The target is a DUF5615 domain-containing protein from the Terrabacteria group.

Target sequence: MRLLLDEHFSTAIAEQLRKRGHDVIAAAALAELRHRDDAEVLVWATAQRRVVVTEDAADYLVLHEQYLSRGLRHRGIVLTSARRFPRSRAGIGRLVRALDGLLKSRPADDSLVADVLWL

Starting minibinder sequence: SEEREAERREQLDGFLDWLREFVSLEEFRKAARKLQWLIDAYKEAGFAREVEEALREREEELEEEERRRRQ

This is the structural model for those sequences.
């Protein structure tokens, strides 16, 4: 799978996952995603064949249902939470390990097409 | 179909677990309003009692916690 971390994630997280051999980018590092709302980010990620990783479960669950109702398919949404993965050193470490485990267990690019996964 | 039903069950379980993570009554209510369509869909899919109970219980817990903080 290829990931896009939404704008709330540090670019360092994407860097650590890339060092582990994964194709991961951070929206925070992309000028074309500045000031984009969640719908625009999901459209962009879908065109780039990337799964979105996000803490904004409410907004992305709305988008997921809209896609399904319109017969559209995104490449996947991974939901995290700041409560489970806080911005501390330990929480960032846990997030990197959890995403690494996910990517290793689901190597196919289409593993989460039209699906939502709770990390 | 059985696959779609199993997928809905997985989504419901994740959604209910996520609702229990809220610690702010205001944020809980905002999320519930945004996702009323999803809540309604689960009710129509046969999960009405479970969804209604989980929402009521979490909201009551958060209301009680807010009252204690104000004392």
């Amino acid at each position: 799978m290829r990931l896009l971390l939404d704008e709330h994630f540090s670019t360092a997280i994407a860097e650590q996952l890339r060092k582990r051999g994964h194709d991961v980018i951070a929206a925070a590092a992309l000028a074309e995603l500045r000031h984009r709302d969640d719908a625009e980010v999901l459209v962009w990620a879908t065109a780039q064949r990337r799964v979105v990783v996000t803490e904004d479960a409410a907004d992305y669950l709305v988008l997921h249902e809209q896609y399904l109702s319109r017969g559209l398919r995104h490449r996947g949404i991974v939901l995290t939470s700041a409560r489970r993965f806080p911005r501390s050193r330990a929480g960032i470490g846990r997030l990197v390990r959890a995403l690494d485990g996910l990517l290793k267990s689901r190597p196919a690019d289409d593993s989460l097409v039209a699906d939502v996964l709770w990390l | 179909s059985e696959e779609r039903e199993a997928e809905r069950r997985e989504q419901l379980d994740g959604f209910l677990d996520w609702l229990r993570e809220f610690v702010s009554l205001e944020e809980f209510r905002k999320a519930a309003r945004k996702l009323q369509w999803l809540i309604d869909a689960y009710k129509e899919a046969g999960f009405a009692r479970e969804v209604e109970e989980a929402l009521r219980e979490r909201e009551e817990e958060l209301e009680e916690e807010e009252r204690r903080r104000r004392q």

All structures and binding effects described here are model predictions, not experimental findings.

## Variant 1: L35→K

L35, in the binder's second helix, rests against target A58 and L61. When L35→K is modeled, the complex is strongly destabilized, and no reliable binding pose emerges. The likely reason is that these nonpolar neighbors offer nothing to compensate for burying lysine's charge. The starting design remains the running best.

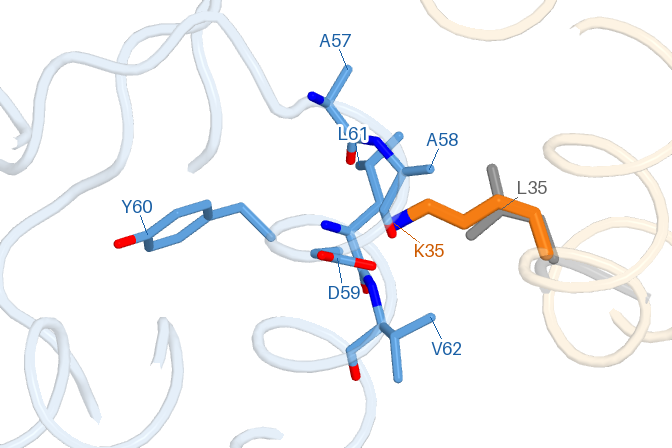
L35→K laid onto the earlier design's pose, with the old side chain in gray, the new one in orange and target A57, A58, D59, Y60, L61 and V62 in blue. The close-ups each come from a single predicted structure, whose polar contacts are dashed; a bond that most other predictions lack is treated as absent in the text.

## Variant 2: A31→V

One turn earlier in that helix, binder A31 only grazes target A58. Introduced into this binder, A31→V improves predicted binding. Valine settles against A58, and its extra methyl groups probably fill a small gap. Elsewhere, binder E7 gains a salt bridge to target R106 and binder W37 reaches target H64, while binder K34 loses its salt bridge to target D59. V31 is carried forward.

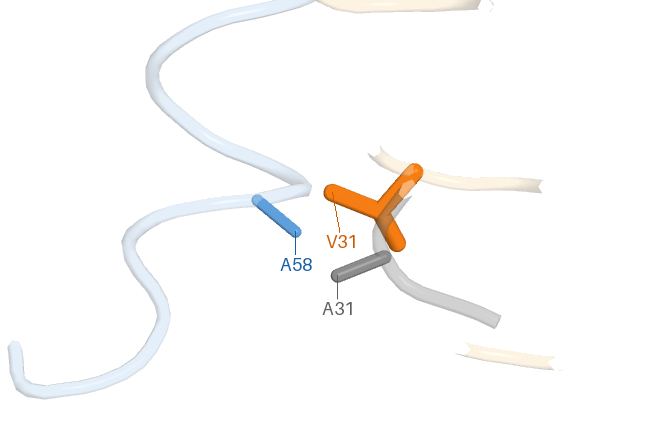
A31→V, shown with target A58.

## Variant 3: E7→A

E7, in the binder's first helix, now pairs with target R106. In the model, E7→A renders the binder far less sticky toward the target, leaving it without a credible pose. Alanine cannot form a salt bridge, which suggests that the current arrangement depends on this charge pair. E7 stays.

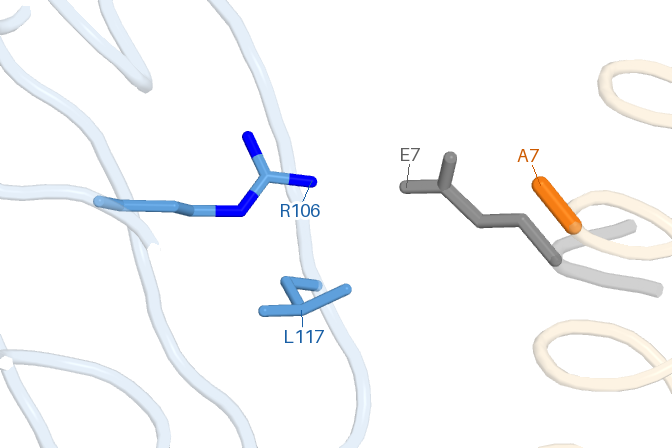
E7→A, shown with target R106 and L117.

## Variant 4: F15→W

Binder F15, also in the first helix, lies against target W118. Set against the running best, the F15→W variant is predicted to be a much weaker binder, and its placement becomes uncertain. The side chain is still aromatic, but the larger indole ring may not fit the space beside W118. F15 is retained.

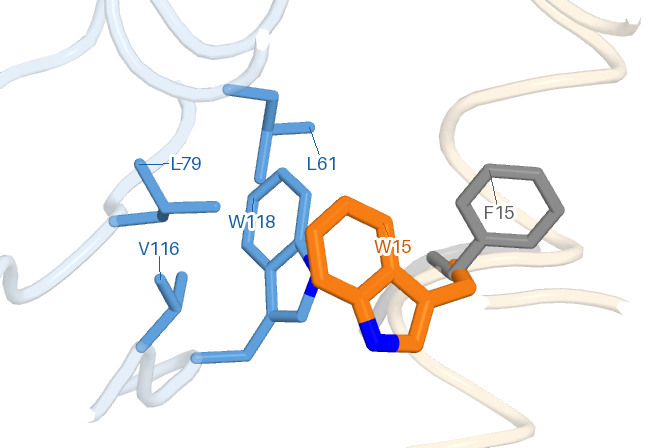
F15→W, shown with target L61, L79, V116 and W118.

## Variant 5: W37→F

W37, in the binder's second helix, covers L61, H64 and E65 on a target helix. After W37→F, the binder is expected to bind tighter. The pose shifts, and the smaller ring sits against target V62 and E65. Binder K34 recovers its salt bridge to target D59, and binder L35 picks up contact with target A58.

In exchange, binder E7 lets go of target R106, and binder Q11 loses both its contact with target L117 and its hydrogen bond to the backbone of target W118. Phenylalanine plausibly lets the second helix seat well enough to outweigh these losses. F37 joins V31 in the running best.

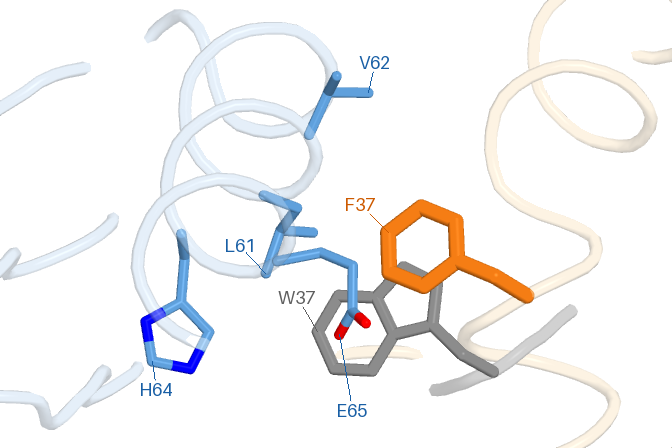
W37→F, shown with target L61, V62, H64 and E65.

## Variant 6: F22→L

F22 lies in a binder loop and makes no lasting contact with the target. When F22→L is modeled, the complex is stabilized. Leucine makes no lasting contact either, so the contacts do not explain the gain. An effect on how the binder's helices sit together is one possibility. L22 is carried forward.

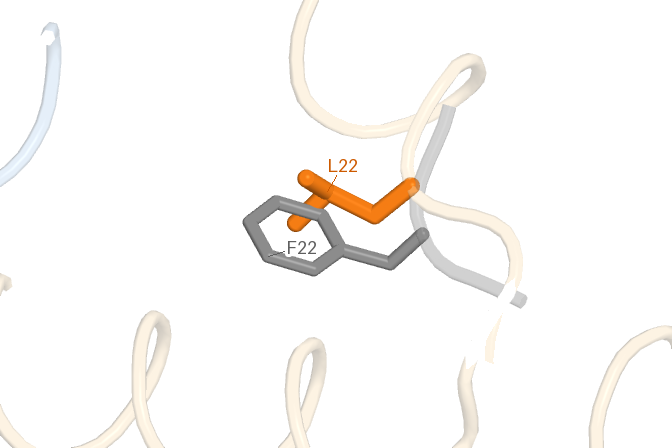
F22→L, with no target residue near enough to be drawn.

## Variant 7: E21→P

At the end of the first helix, binder E21 hydrogen-bonds to target S81, leans on R83 and R84, and forms a salt bridge with the latter. Once introduced, E21→P severely impairs predicted binding, and no dependable pose remains. Proline removes the carboxylate and constrains the backbone, and either change could be responsible. E21 stays.

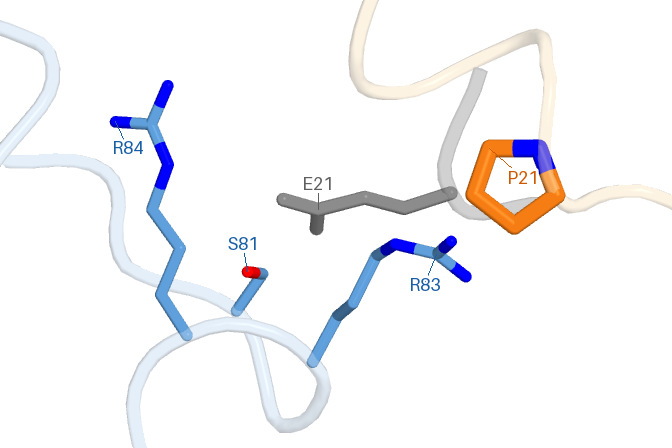
E21→P, shown with target S81, R83 and R84.

## Variant 8: K34→I

From the second helix, binder K34 touches target A58 and V62 and pairs its charge with target D59. K34→I makes the modeled binder much less sticky, with no convincing placement on the target. Isoleucine offers nonpolar surface but is branched and uncharged, so the site probably needs lysine's reach and positive tip. K34 is retained.

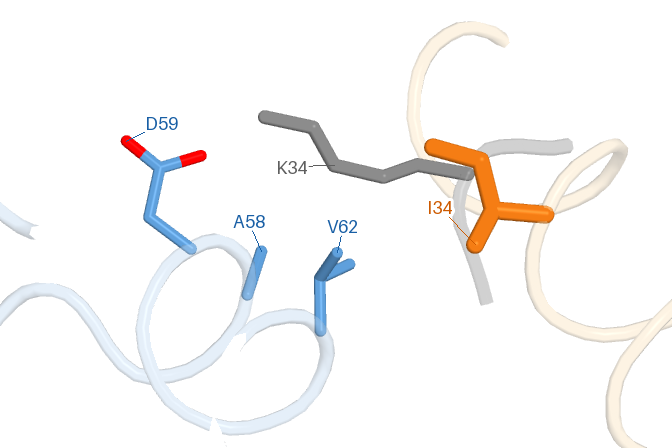
K34→I laid onto the earlier design's pose, with target A58, D59 and V62.

## Variant 9: Q11→F

Binder Q11, in the first helix, hydrogen-bonds to D115 and to the backbone of V116 on a target strand. The Q11→F variant is computed to bind about as well as the running best. Its ring meets target L61, V116 and W118, and a backbone hydrogen bond forms with W118. The new packing seems to roughly repay the lost polar contacts. With no clear gain, Q11 stays.

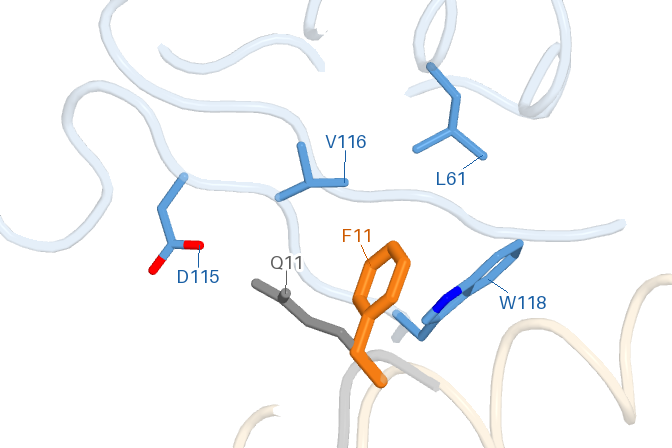
Q11→F, shown with target L61, D115, V116 and W118.

## Variant 10: G14→P

Binder G14 sits within the first helix, where its backbone hydrogen-bonds to target R84. After G14→P, the binder is expected to bind far more loosely. Proline touches target W118, but the hydrogen bond to R84 disappears. Binder E21 also loses its salt bridge to R84, and binder Q11 its bond to the target V116 backbone. Proline lacks the amide hydrogen a helix relies on and probably distorts this stretch. G14 is kept.

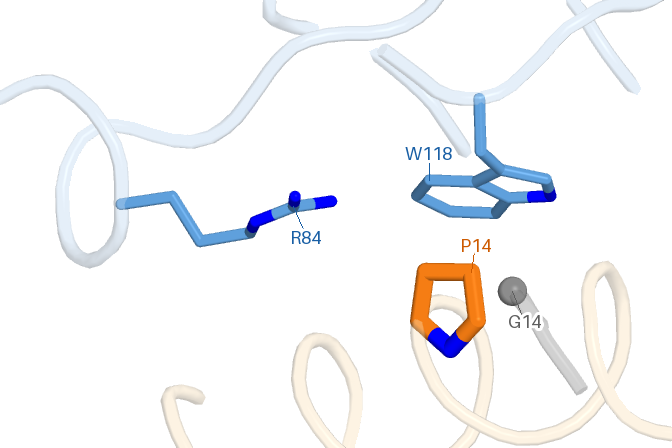
G14→P, shown with target R84 and W118.

## Variant 11: W18→V

W18, in the binder's first helix, spans target A57, A58 and W118. Modeling W18→V greatly destabilizes the complex and yields no trustworthy pose. Valine is probably too small to bridge the target's helix and strand as the broad indole does. W18 stays.

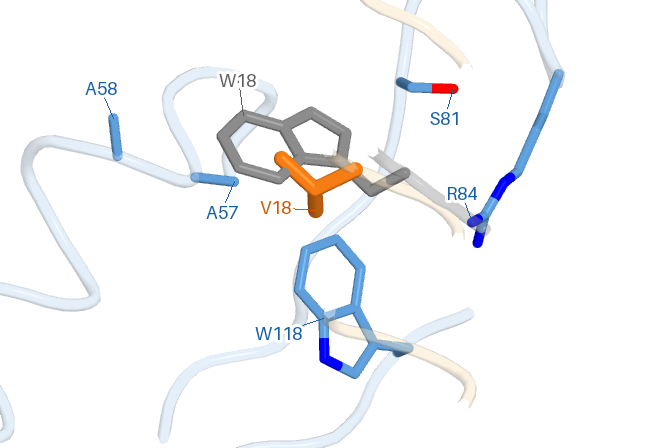
W18→V laid onto the earlier design's pose, with target A57, A58, S81, R84 and W118.

## Variant 12: V31→F

In the running best, binder V31 no longer holds a consistent contact with the target. Introducing V31→F is predicted to impair binding sharply, and the binder finds no well-defined position. Lost contacts cannot explain this. The space near target A58 may admit valine but be too tight for an aromatic ring. V31 is retained.

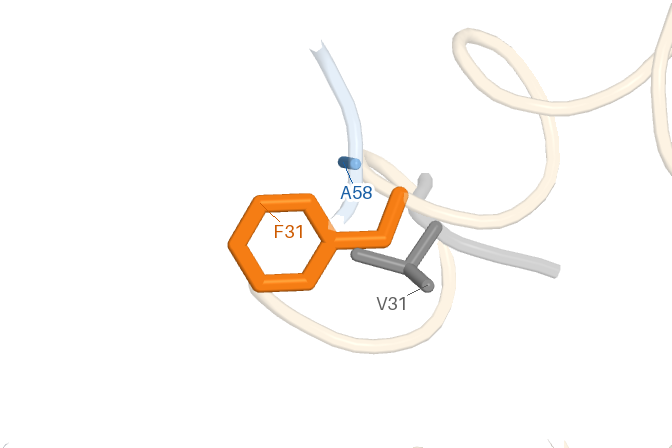
V31→F, shown with target A58.

## Variant 13: Q11→L

This edit returns to binder Q11 and its hydrogen bonds to target D115 and the V116 backbone. In the prediction, Q11→L leaves the binder far less sticky. Leucine contacts target L61 and V116, with a backbone hydrogen bond to target W118. Binder R8 gains a salt bridge to target E65, and binder F37 and L38 reach target Q66 and E65, respectively.

However, binder K34 comes away from target V62, and binder L35 from target L61. Unlike phenylalanine, leucine does not pack against target W118, so it may repay too little of the lost hydrogen bonding while unsettling the second helix. New contacts alone do not make a better interface. Q11 stays.

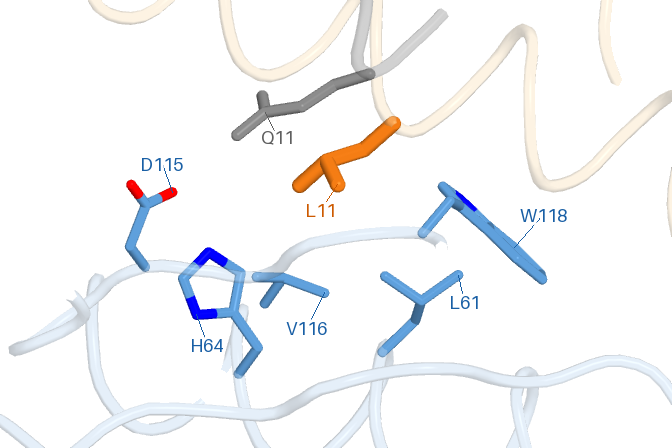
Q11→L, shown with target L61, H64, D115, V116 and W118.

## Variant 14: F15→Y

Binder F15 now nestles against both L61 and W118 of the target. Compared with the running best, the F15→Y variant is a much weaker predicted binder, with no reliable pose. Tyrosine adds only a hydroxyl group. Together with the tryptophan result, this suggests a snug site with little tolerance for extra bulk or polarity. F15 is kept.

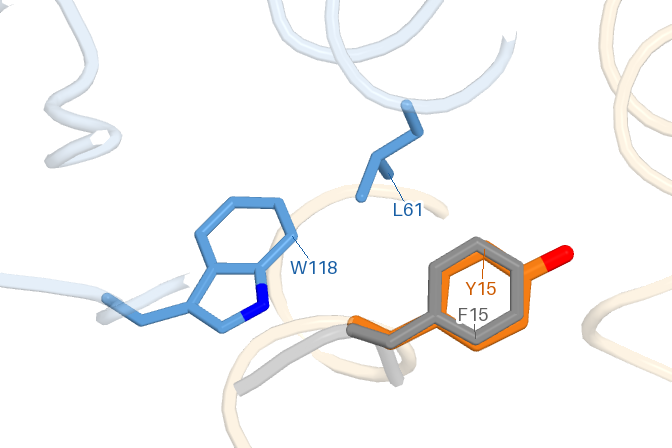
F15→Y, shown with target L61 and W118.

## Variant 15: Q11→K

Binder Q11 still offers a neutral amide to target D115 and the V116 backbone. After Q11→K, the binder is predicted to bind tighter. Lysine replaces those hydrogen bonds with a salt bridge to D115. Matching the aspartate's charge apparently pays better than the nonpolar packing of phenylalanine or leucine. K11 enters the running best.

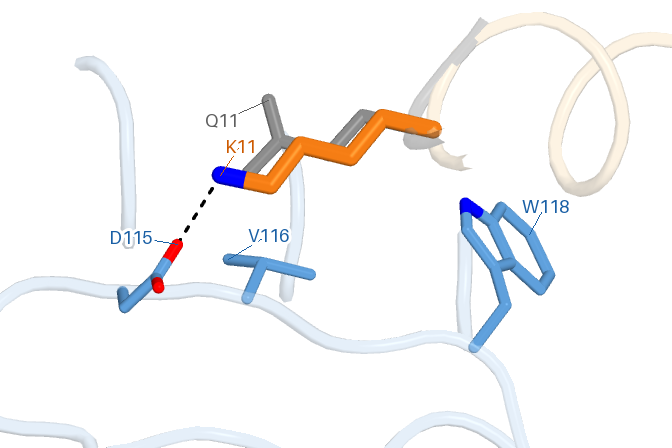
Q11→K, shown with target D115, V116 and W118.

## Variant 16: L35→R

Binder L35 sits against target A58 and L61, as it does in the starting design. When L35→R is modeled, the complex is heavily destabilized and the binder cannot be placed with confidence. Arginine fares as lysine does, supporting the inference that this nonpolar patch resists a buried positive charge. L35 stays.

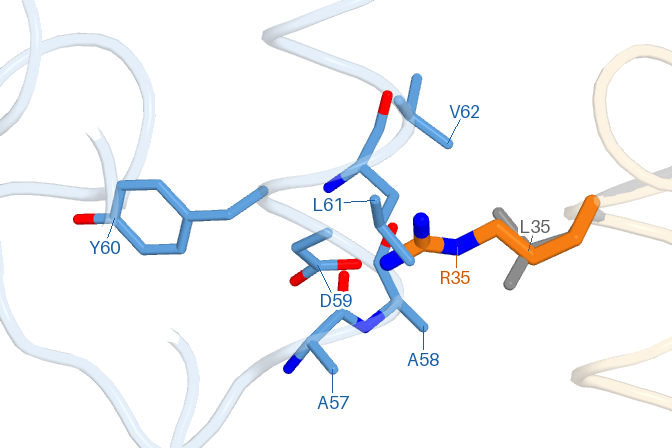
L35→R laid onto the earlier design's pose, with target A57, A58, D59, Y60, L61 and V62.

## Variant 17: W18→L

Binder W18 continues to cover target A57, A58 and W118. Placed in this binder, W18→L greatly impairs predicted binding. Leucine still reaches A57 and W118, but not A58. Binder F15 loses its packing against target L61 and W118, and binder G14 its hydrogen bond to target R84, although binder D17 gains a salt bridge to R84. As with valine, the side chain seems too small, and tryptophan may also help hold its neighbors in place. W18 is retained.

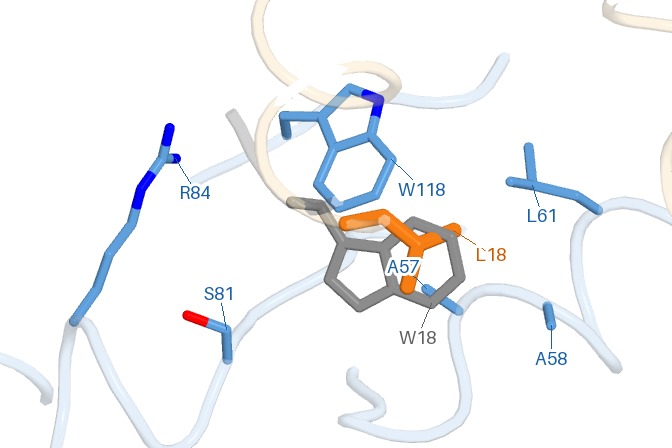
W18→L, shown with target A57, A58, L61, S81, R84 and W118.

## The resulting design

The overall best design carries Q11→K, F22→L, A31→V and W37→F. It is predicted to bind far better than the starting design, and its interface is modeled with confidence.

Final sequence: SEEREAERREKLDGFLDWLRELVSLEEFRKVARKLQFLIDAYKEAGFAREVEEALREREEELEEEERRRRQ

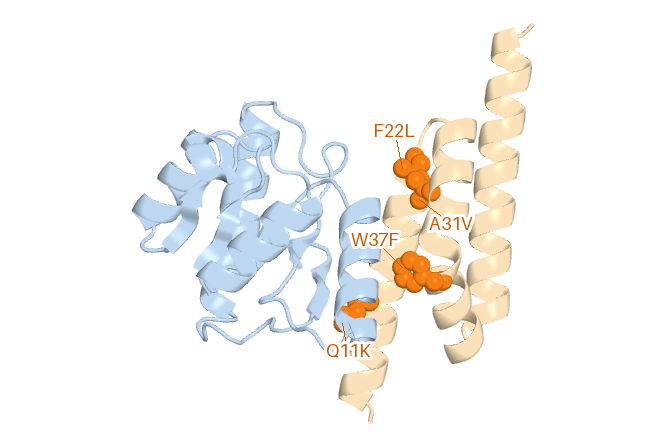
The whole final complex, with the target in pale blue, the binder in pale orange and the side chains that differ from the start as orange spheres.

The predictions favor a closely fitted nonpolar center over target A57, A58, L61, V62 and W118. On the binder, that means phenylalanine at 15, tryptophan at 18 and leucine at 35, with the untested L38 also touching target L61. Phenylalanine is preferred to tryptophan at binder position 37. Valine at 31 and leucine at 22 also help, though neither makes a lasting target contact in the final design.

Around that center, the predictions favor complementary charges: binder K11 with target D115, binder K34 with target D59, and binder E21 with target R84, reinforced by a hydrogen bond to target S81. The backbone of binder G14 also engages R84.

In the binder, the predictions argue against positive charge at 35, rings larger or more polar than phenylalanine at 15, smaller aliphatic residues at 18, an aromatic ring at 31, and proline at 14 or 21. They also disfavor trading an engaged polar side chain for an aliphatic one, as at 11, at 34, and at 7 while it pairs with target R106.